Side-chain changes in a nanobody directed at a YolD-like protein

The target was a YolD-like family protein from Bacillaceae, possibly a single domain of it: MQQDRGSIKWTSLMLPEHVDLLRNLWQEDKKTSKPILDPQEIEIINDQLIYAYKQQHSVALTVYKDHAVNDYIGTIIKLDKNTNHVSLQLNKYEEVTVNFKNIISISPK

The starting binder was a 119-residue nanobody: QVQLQESGGGLVQAGGSLRLSCAASGINISNFDLAWYRQTPGKQRERIAIIYLDGEIDYVDSVKGRFTISRDDAKNTMYLQMNSLIPEDTAVYYCNLARTEDGITVSFWGRGTQVTVSS

Here is the predicted structure of the unmutated complex.
């Protein structure tokens, strides 16, 4: 009956299985790759961590884990230069500790 | 909400015994490494006993042979039996549940219970 409905399809007709294949390849590539940060991005993250720690501001840390990224929201309670770990207090009783190398961004919350 | 509540602390004479309990709610202790830490004023928290997820148990040398960590999954509670107490064992004791995967550690802490050993 209706095969295409006002979307921009006649100029770019892809078979549904091709769309799914491309979507799956994109998802698989994203799942297996870790974001690569250049030295300037790393230094910005380091400065943001130090600033947020000193101010005790709530932050969202975006962390690469298990081929995916996750956000942790809380207050930085420890920056350990000897082990390169960052500890974040998520609430009164819950902490998460991550290696600095796994942090891909930090933002105010 | 996850909550860990320690109990069983208090004042005891040197040579005495105490049994600490850590009751968990909002979380299943069977999914975590289980540990006891202690802290004296001005010092960092020290892990003194741990039951790993695979069941392996470890102690620091200063408590080995005197302290016993255990668990009761049906009660969602872990324990620390503390025998032959000495004044150096005086500290705030904390229970801890932790799980590490891919270099990320998620930890839960109790409020702490004071243990004071008098000479």
């Amino acid at each position: 009956m209706q095969q295409d409905r006002g979307s921009i399809k006649w100029t770019s007709l892809m078979l549904p299985e091709h769309v799914d294949l491309l979507r799956n390849l994109w998802q698989e590539d994203k799942k297996t790759s870790k974001p690569i940060l250049d030295p300037q991005e790393i230094e910005i993250i380091n400065d943001q961590l130090i600033y947020a720690y000193k101010q005790q501001h709530s932050v969202a840390l975006t962390v690469y884990k298990d081929h995916a990224v996750n956000d942790y929201i809380g207050t930085i309670i420890k920056l350990d230069k000897n082990t390169n770990h960052v500890s974040l207090q998520l609430n009164k009783y819950e902490e998460v500790t991550v290696n600095f190398k796994n942090i891909i961004s930090i933002s105010p919350k | 909400q996850v909550q860990l509540q320690e109990s069983g602390g208090g004042l005891v004479q040197a040579g005495g015994s105490l049994r600490l309990s850590c009751a968990a709610s909002g979380i299943n202790i069977s999914n975590f490494d289980l540990a006891w830490y202690r802290q004296t004023p001005g010092k960092q928290r020290e892990r003194i006993a741990i039951i790993y997820l695979d069941g392996e148990i470890d102690y620091v040398d200063s408590v080995k042979g005197r302290f016993t960590i255990s668990r009761d999954d049906a009660k969602n509670t872990m324990y620390l039996q503390m025998n032959s107490l000495i004044p150096e064992d005086t500290a705030v004791y904390y229970c801890n549940l932790a799980r590490t995967e891919d270099g990320i550690t998620v930890s839960f802490w109790g409020r702490g219970t004071q243990v004071t050993v008098s000479s």

The site comprised the target's strand residues Val63, Lys65, Tyr72 and Glu94 to Asn99, with Asp66, His67 and Tyr93 in loops and Asn102 in a helix. The nanobody's CDR3 and adjoining framework ran alongside, with binder Thr105, Ser107 and Trp109 hydrogen-bonded, backbone to backbone, to target Thr97, Glu95 and Tyr93. Numbering is sequential along each chain and follows no antibody scheme. All structures and binding outcomes here are predictions, with no measurements behind them.

The first mutant changed binder Val106, which grazed target Glu94, Glu95 and Val96, to Leu. It was predicted to bind worse than the starting design, which remained the current lead. No reliable binding mode emerged. Valine's β-branched side chain favors an extended backbone, so it may have mattered more for the strand's shape than for its contacts.

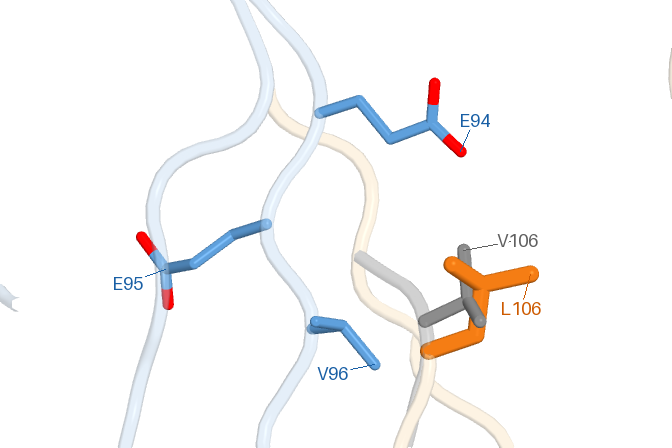
Val106 to Leu near target Glu94, Glu95 and Val96, with the old side chain gray, the new one orange and target residues blue. Here and below, any dashes link polar atoms that lie close in one sampled model; the text counts only contacts that most of the models share.

Binder Glu101, in marginal contact with target Lys65, was changed to Ser. Predicted affinity was essentially unchanged, and the change was not kept. Serine also only brushed Lys65, suggesting that the acid had contributed little in this arrangement.

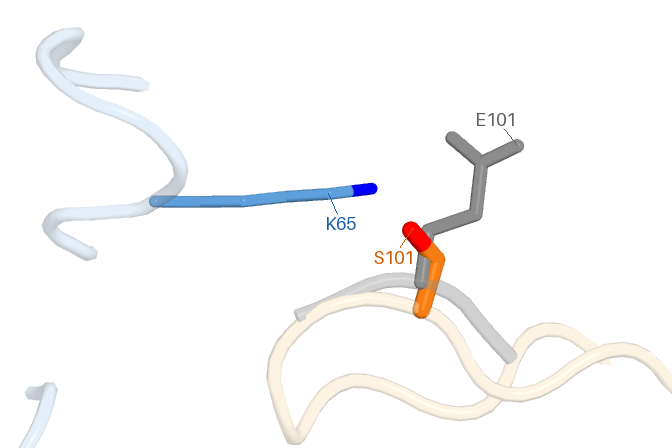
Glu101 to Ser beside target Lys65.

The next mutant combined binder Asp102 to Tyr with Ile104 to Gln. The aspartate had rested against target Asp66 and hydrogen-bonded to its backbone despite their like charges, while the isoleucine lay against target Val63, Lys65 and Val98. The calculation strongly disfavored the pair and could not place the binder with confidence. Either altering the Asp66 contact or putting an amide on a largely nonpolar patch could have been responsible.

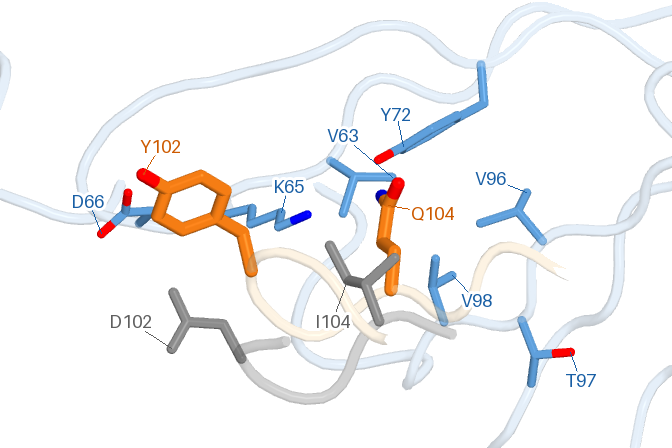
Asp102 to Tyr and Ile104 to Gln, laid onto the earlier design's pose, near target Val63, Lys65, Asp66 and Val98.

Binder Ile104 was then changed alone, to Lys, on the same patch. Predicted affinity decreased sharply, and the modelled complex was uncertain. A positive charge beside target Lys65 was probably a poor substitute for compact hydrocarbon.

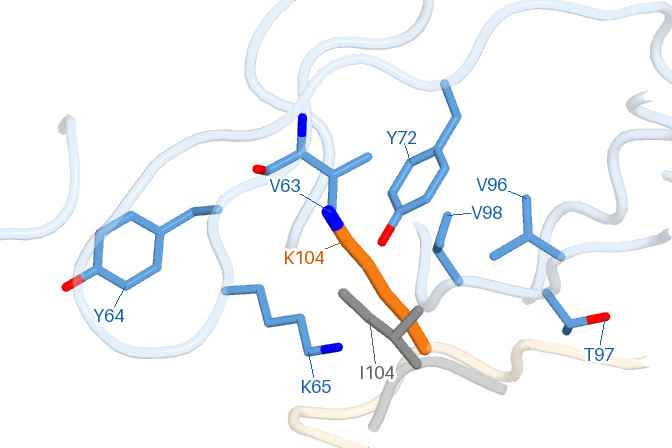
Ile104 to Lys, laid onto the earlier design's pose, near target Val63, Lys65 and Val98.

Another mutant changed binder Val106, at the fringe of target Glu94 to Val96, to Asn. The predicted effect was strongly negative, with no dependable structure for the complex. Asparagine, like leucine, lacks the β-branch, and it also gives up hydrophobicity, which may explain the greater loss.

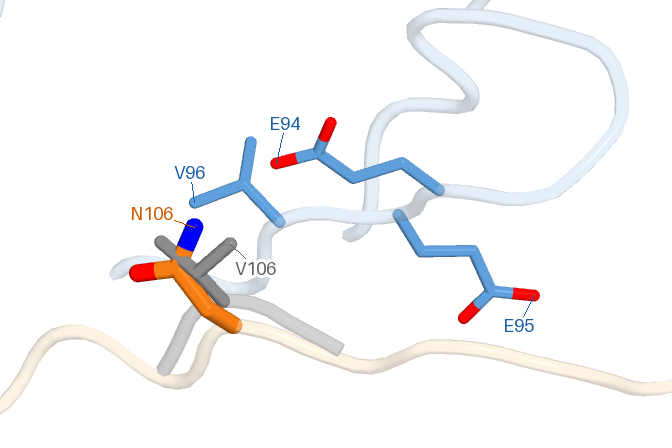
Val106 to Asn near target Glu94, Glu95 and Val96.

Binder Ser107, whose backbone paired with target Glu95, was changed to Arg. This mutant was favored by the calculation and became the current lead. The backbone bond persisted and no salt bridge appeared, so the contacts did not explain the gain. A general attraction to the acidic Glu94 and Glu95 was one possibility.

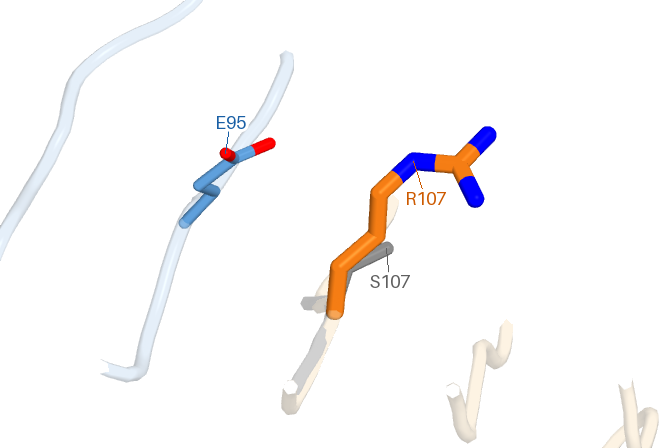
Ser107 to Arg beside target Glu95.

In the Arg107 lead, binder Ile104 rested on target Lys65 and Val98, and it was changed to Asp. The mutant was predicted to bind worse and was set aside. Aspartate kept those contacts, formed a salt bridge with Lys65 and hydrogen-bonded to the backbone of target Asn99, while the backbone of binder Gly103 gained a bond to target His85. The cost of stripping water from a carboxylate probably outweighed these additions.

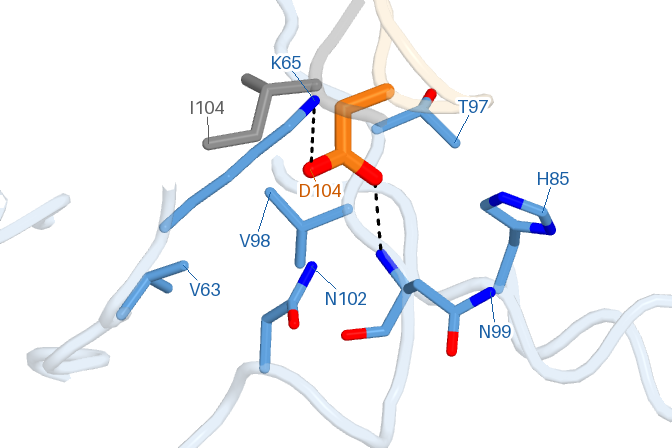
Ile104 to Asp among target Lys65, His85, Val98 and Asn99.

Binder Gly103 to Lys was next paired with Ile104 to Tyr. The glycine had lightly touched target Thr97, Val98 and Asn99, beside the isoleucine's seat on Lys65 and Val98. Predicted affinity decreased greatly, and no convincing complex was found. Both changes added bulk and may have crowded the loop, but their effects could not be separated.

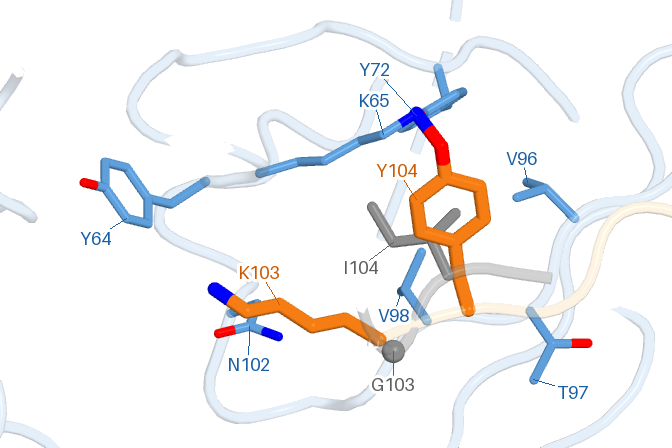
Gly103 to Lys and Ile104 to Tyr near target Lys65, Thr97, Val98 and Asn102.

The following mutant carried binder Thr105 to Tyr and Phe108 to Lys. The threonine's backbone had paired with target Thr97, and the phenylalanine had lain against target Glu94. The calculation heavily disfavored the combination and left the binder's position unresolved. Although lysine could in principle pair with Glu94, the mutant lacked both a β-branched strand residue and the ring at 108, and either might have mattered.

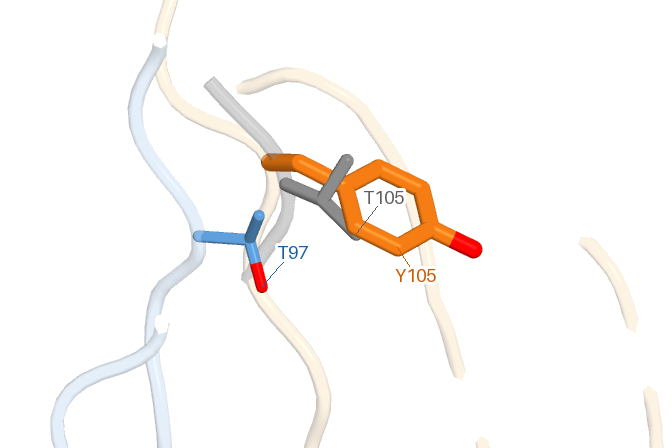
Thr105 to Tyr beside target Thr97.

Binder Ile104 to Val and Thr105 to Ala together shortened the residue on target Lys65 and Val98 and the one paired with Thr97. The predicted effect was large and negative, and the docking was unreliable. Valine preserves β-branching whereas alanine removes it, making Ala105 the likelier cause, though it was not tested alone.

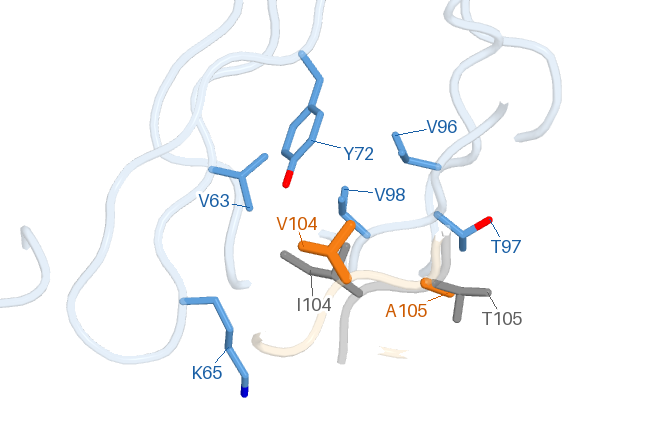
Ile104 to Val and Thr105 to Ala near target Lys65, Thr97 and Val98.

Binder Gly103, which skimmed target Thr97 to Asn99, was changed to Phe. This mutant was predicted to bind far worse, with no well-defined placement. The loop may have needed glycine's small size or its access to unusual backbone angles.

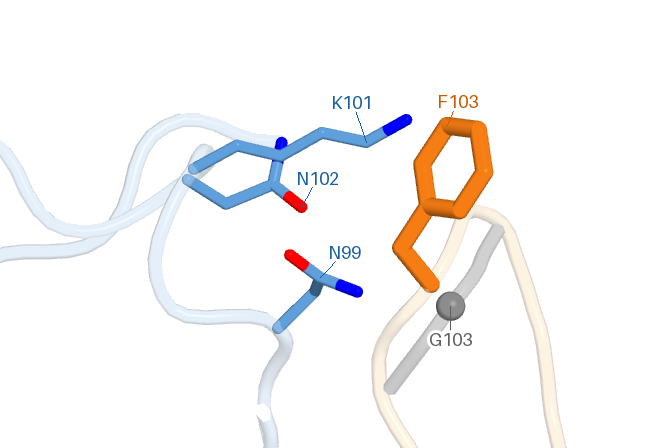
Gly103 to Phe near target Asn99, Lys101 and Asn102.

Binder Ile104 to Asp was then combined with Phe108 to Glu, replacing the side chains that lay on target Lys65 and Val98 and on Glu94. Predicted affinity decreased steeply, and the model of the complex could not be trusted. Asp104 alone had cost less, so Glu108 apparently added to the damage, plausibly by setting an acid beside Glu94 where a ring had been.

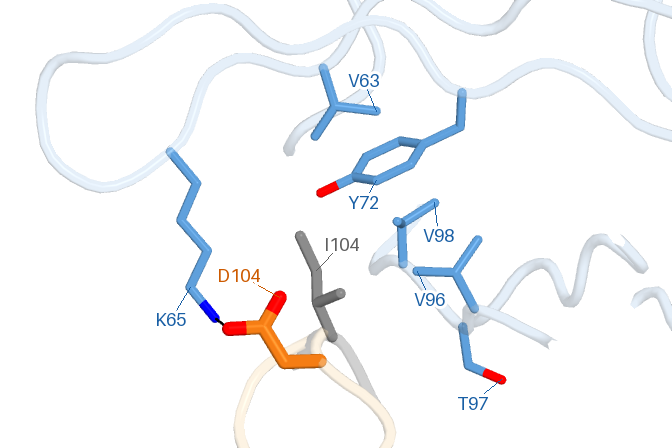
Ile104 to Asp near target Val63, Lys65 and Val98.

Binder Thr105, the backbone partner of target Thr97, was changed alone to Phe. It was strongly disfavored by the calculation, which settled on no clear binding mode. Phenylalanine can make the same backbone bonds, so the loss pointed to the side chain. Together with the Tyr and Ala mutants, it suggested a preference for threonine's compact branched shape or its hydroxyl.

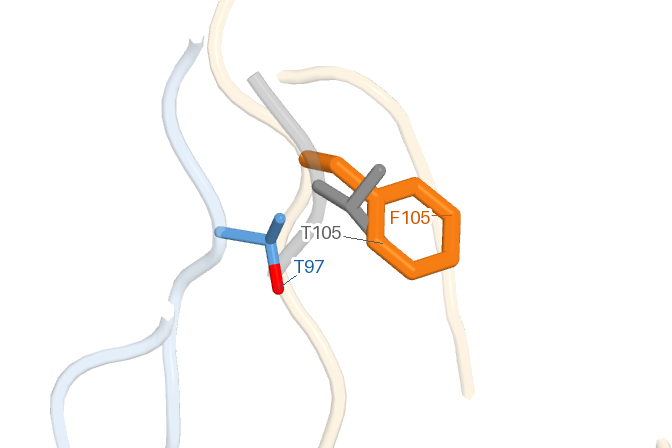
Thr105 to Phe beside target Thr97.

Binder Arg107, backbone-bonded to target Glu95, was changed to Asn. The predicted effect was markedly negative. That bond survived, but binder Trp109 no longer lay against target Tyr93. Asparagine is a poor strand former and may have unsettled this end of the interface.

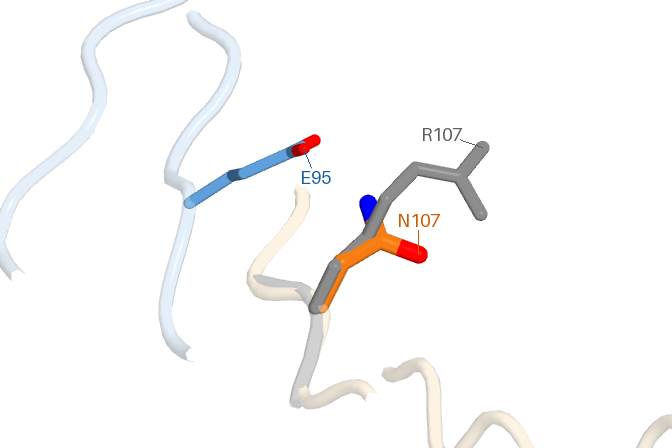
Arg107 to Asn beside target Glu95.

Binder Ile104 to Val was next joined with Arg107 to Tyr, at the positions facing target Lys65 and Val98 and target Glu95, respectively. Predicted affinity increased, and this mutant became the current lead. Valine kept both contacts and added target Tyr72, while tyrosine retained the backbone bond and lay against Glu95. Binder Glu101 gained a salt bridge to Lys65. Binder Asp102 gained hydrogen bonds to the backbone of target Asp66 and, through its own backbone, to target Asn102, and its charge no longer sat close to that of Asp66. The loop seemed to have seated more snugly, although neither change could be credited alone.

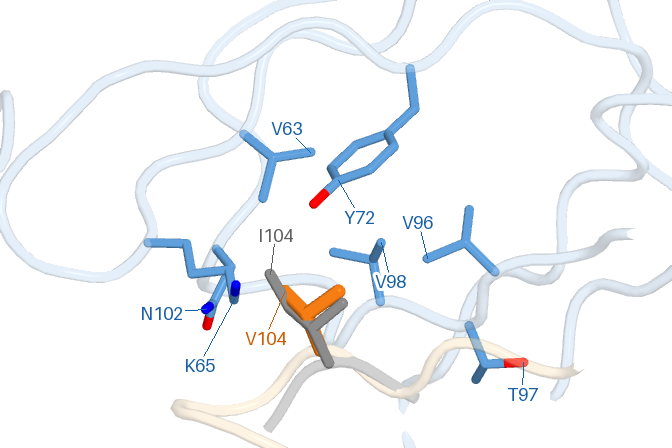
Ile104 to Val among target Lys65, Tyr72 and Val98.

Binder Gly103, now paired backbone to backbone with target Asn99, was changed to Leu. The mutant was predicted to bind much worse, and its position on the target was uncertain. As with Phe and Lys, a large side chain here probably obstructed the loop's close approach.

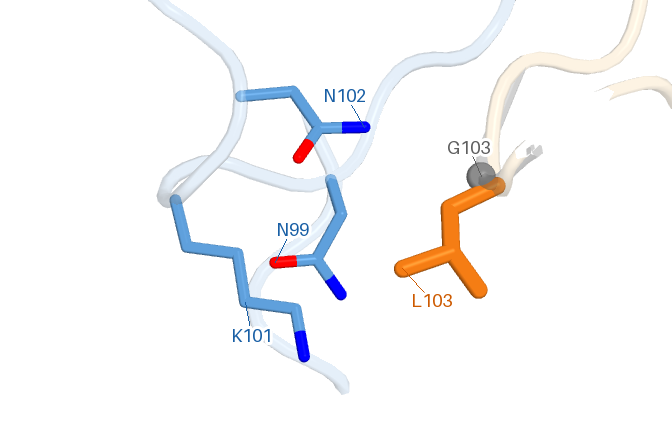
Gly103 to Leu near target Asn99, Lys101 and Asn102.

Binder Glu101 to Ser was tried again, this time with the glutamate salt-bridged to target Lys65. The calculation favored it, and it became the current lead. Serine hydrogen-bonded to target Asp66 in place of the salt bridge, although the charges of binder Asp102 and target Asp66 drew close again. The same change had been neutral earlier, so its value presumably depended on how the loop sat after the changes at 104 and 107.

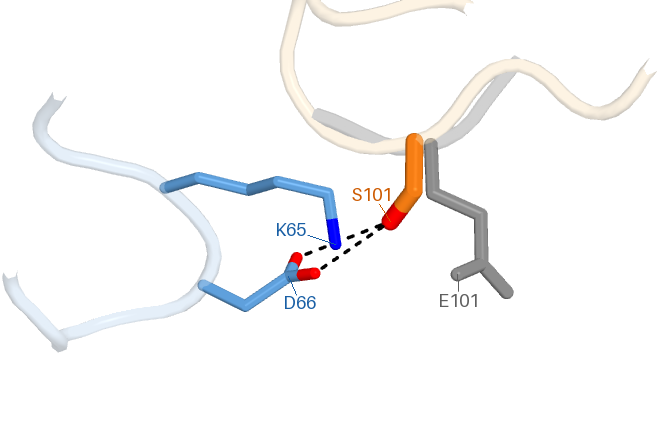
Glu101 to Ser near target Lys65 and Asp66.

That mutant, carrying Ser101, Val104 and Tyr107, was the best design overall. It had a confidently modelled interface and was predicted to bind far better than the starting nanobody: QVQLQESGGGLVQAGGSLRLSCAASGINISNFDLAWYRQTPGKQRERIAIIYLDGEIDYVDSVKGRFTISRDDAKNTMYLQMNSLIPEDTAVYYCNLARTSDGVTVYFWGRGTQVTVSS

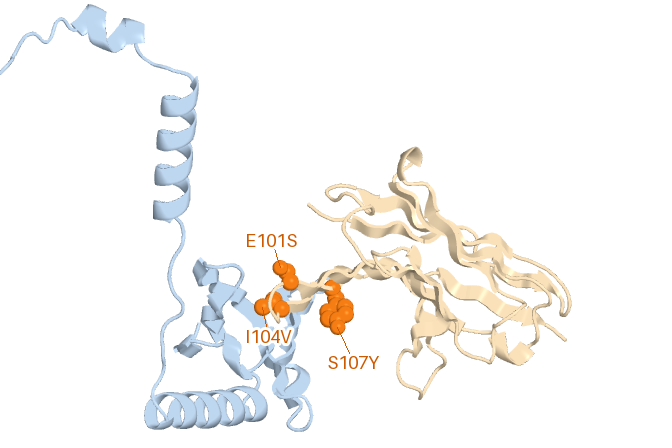
The whole final complex, with the target pale blue, the binder pale orange and side chains that differ from the start as orange spheres.

For this target, the predictions favored an extended binder strand, with the backbones of positions 103, 105, 107 and 109 bonded to target Asn99, Thr97, Glu95 and Tyr93. They favored glycine at 103, a compact branched hydrocarbon at 104 against target Lys65, Tyr72 and Val98, threonine at 105 and valine at 106. Position 107 did well with a large side chain, either arginine or, alongside Val104, tyrosine. A small hydroxyl at 101 suited target Asp66 once Val104 and Tyr107 were present. Binder Asp102 on Asp66 and Phe108 on Glu94 were retained but never varied alone, and the framework's Trp109 and Arg111, both against Tyr93, went untested. The calculation disfavored bulk at 103, charge at 104, aromatic rings at 105, leucine or asparagine at 106 and asparagine at 107. Preserving the strand's shape and nonpolar packing appeared to count for more than adding salt bridges.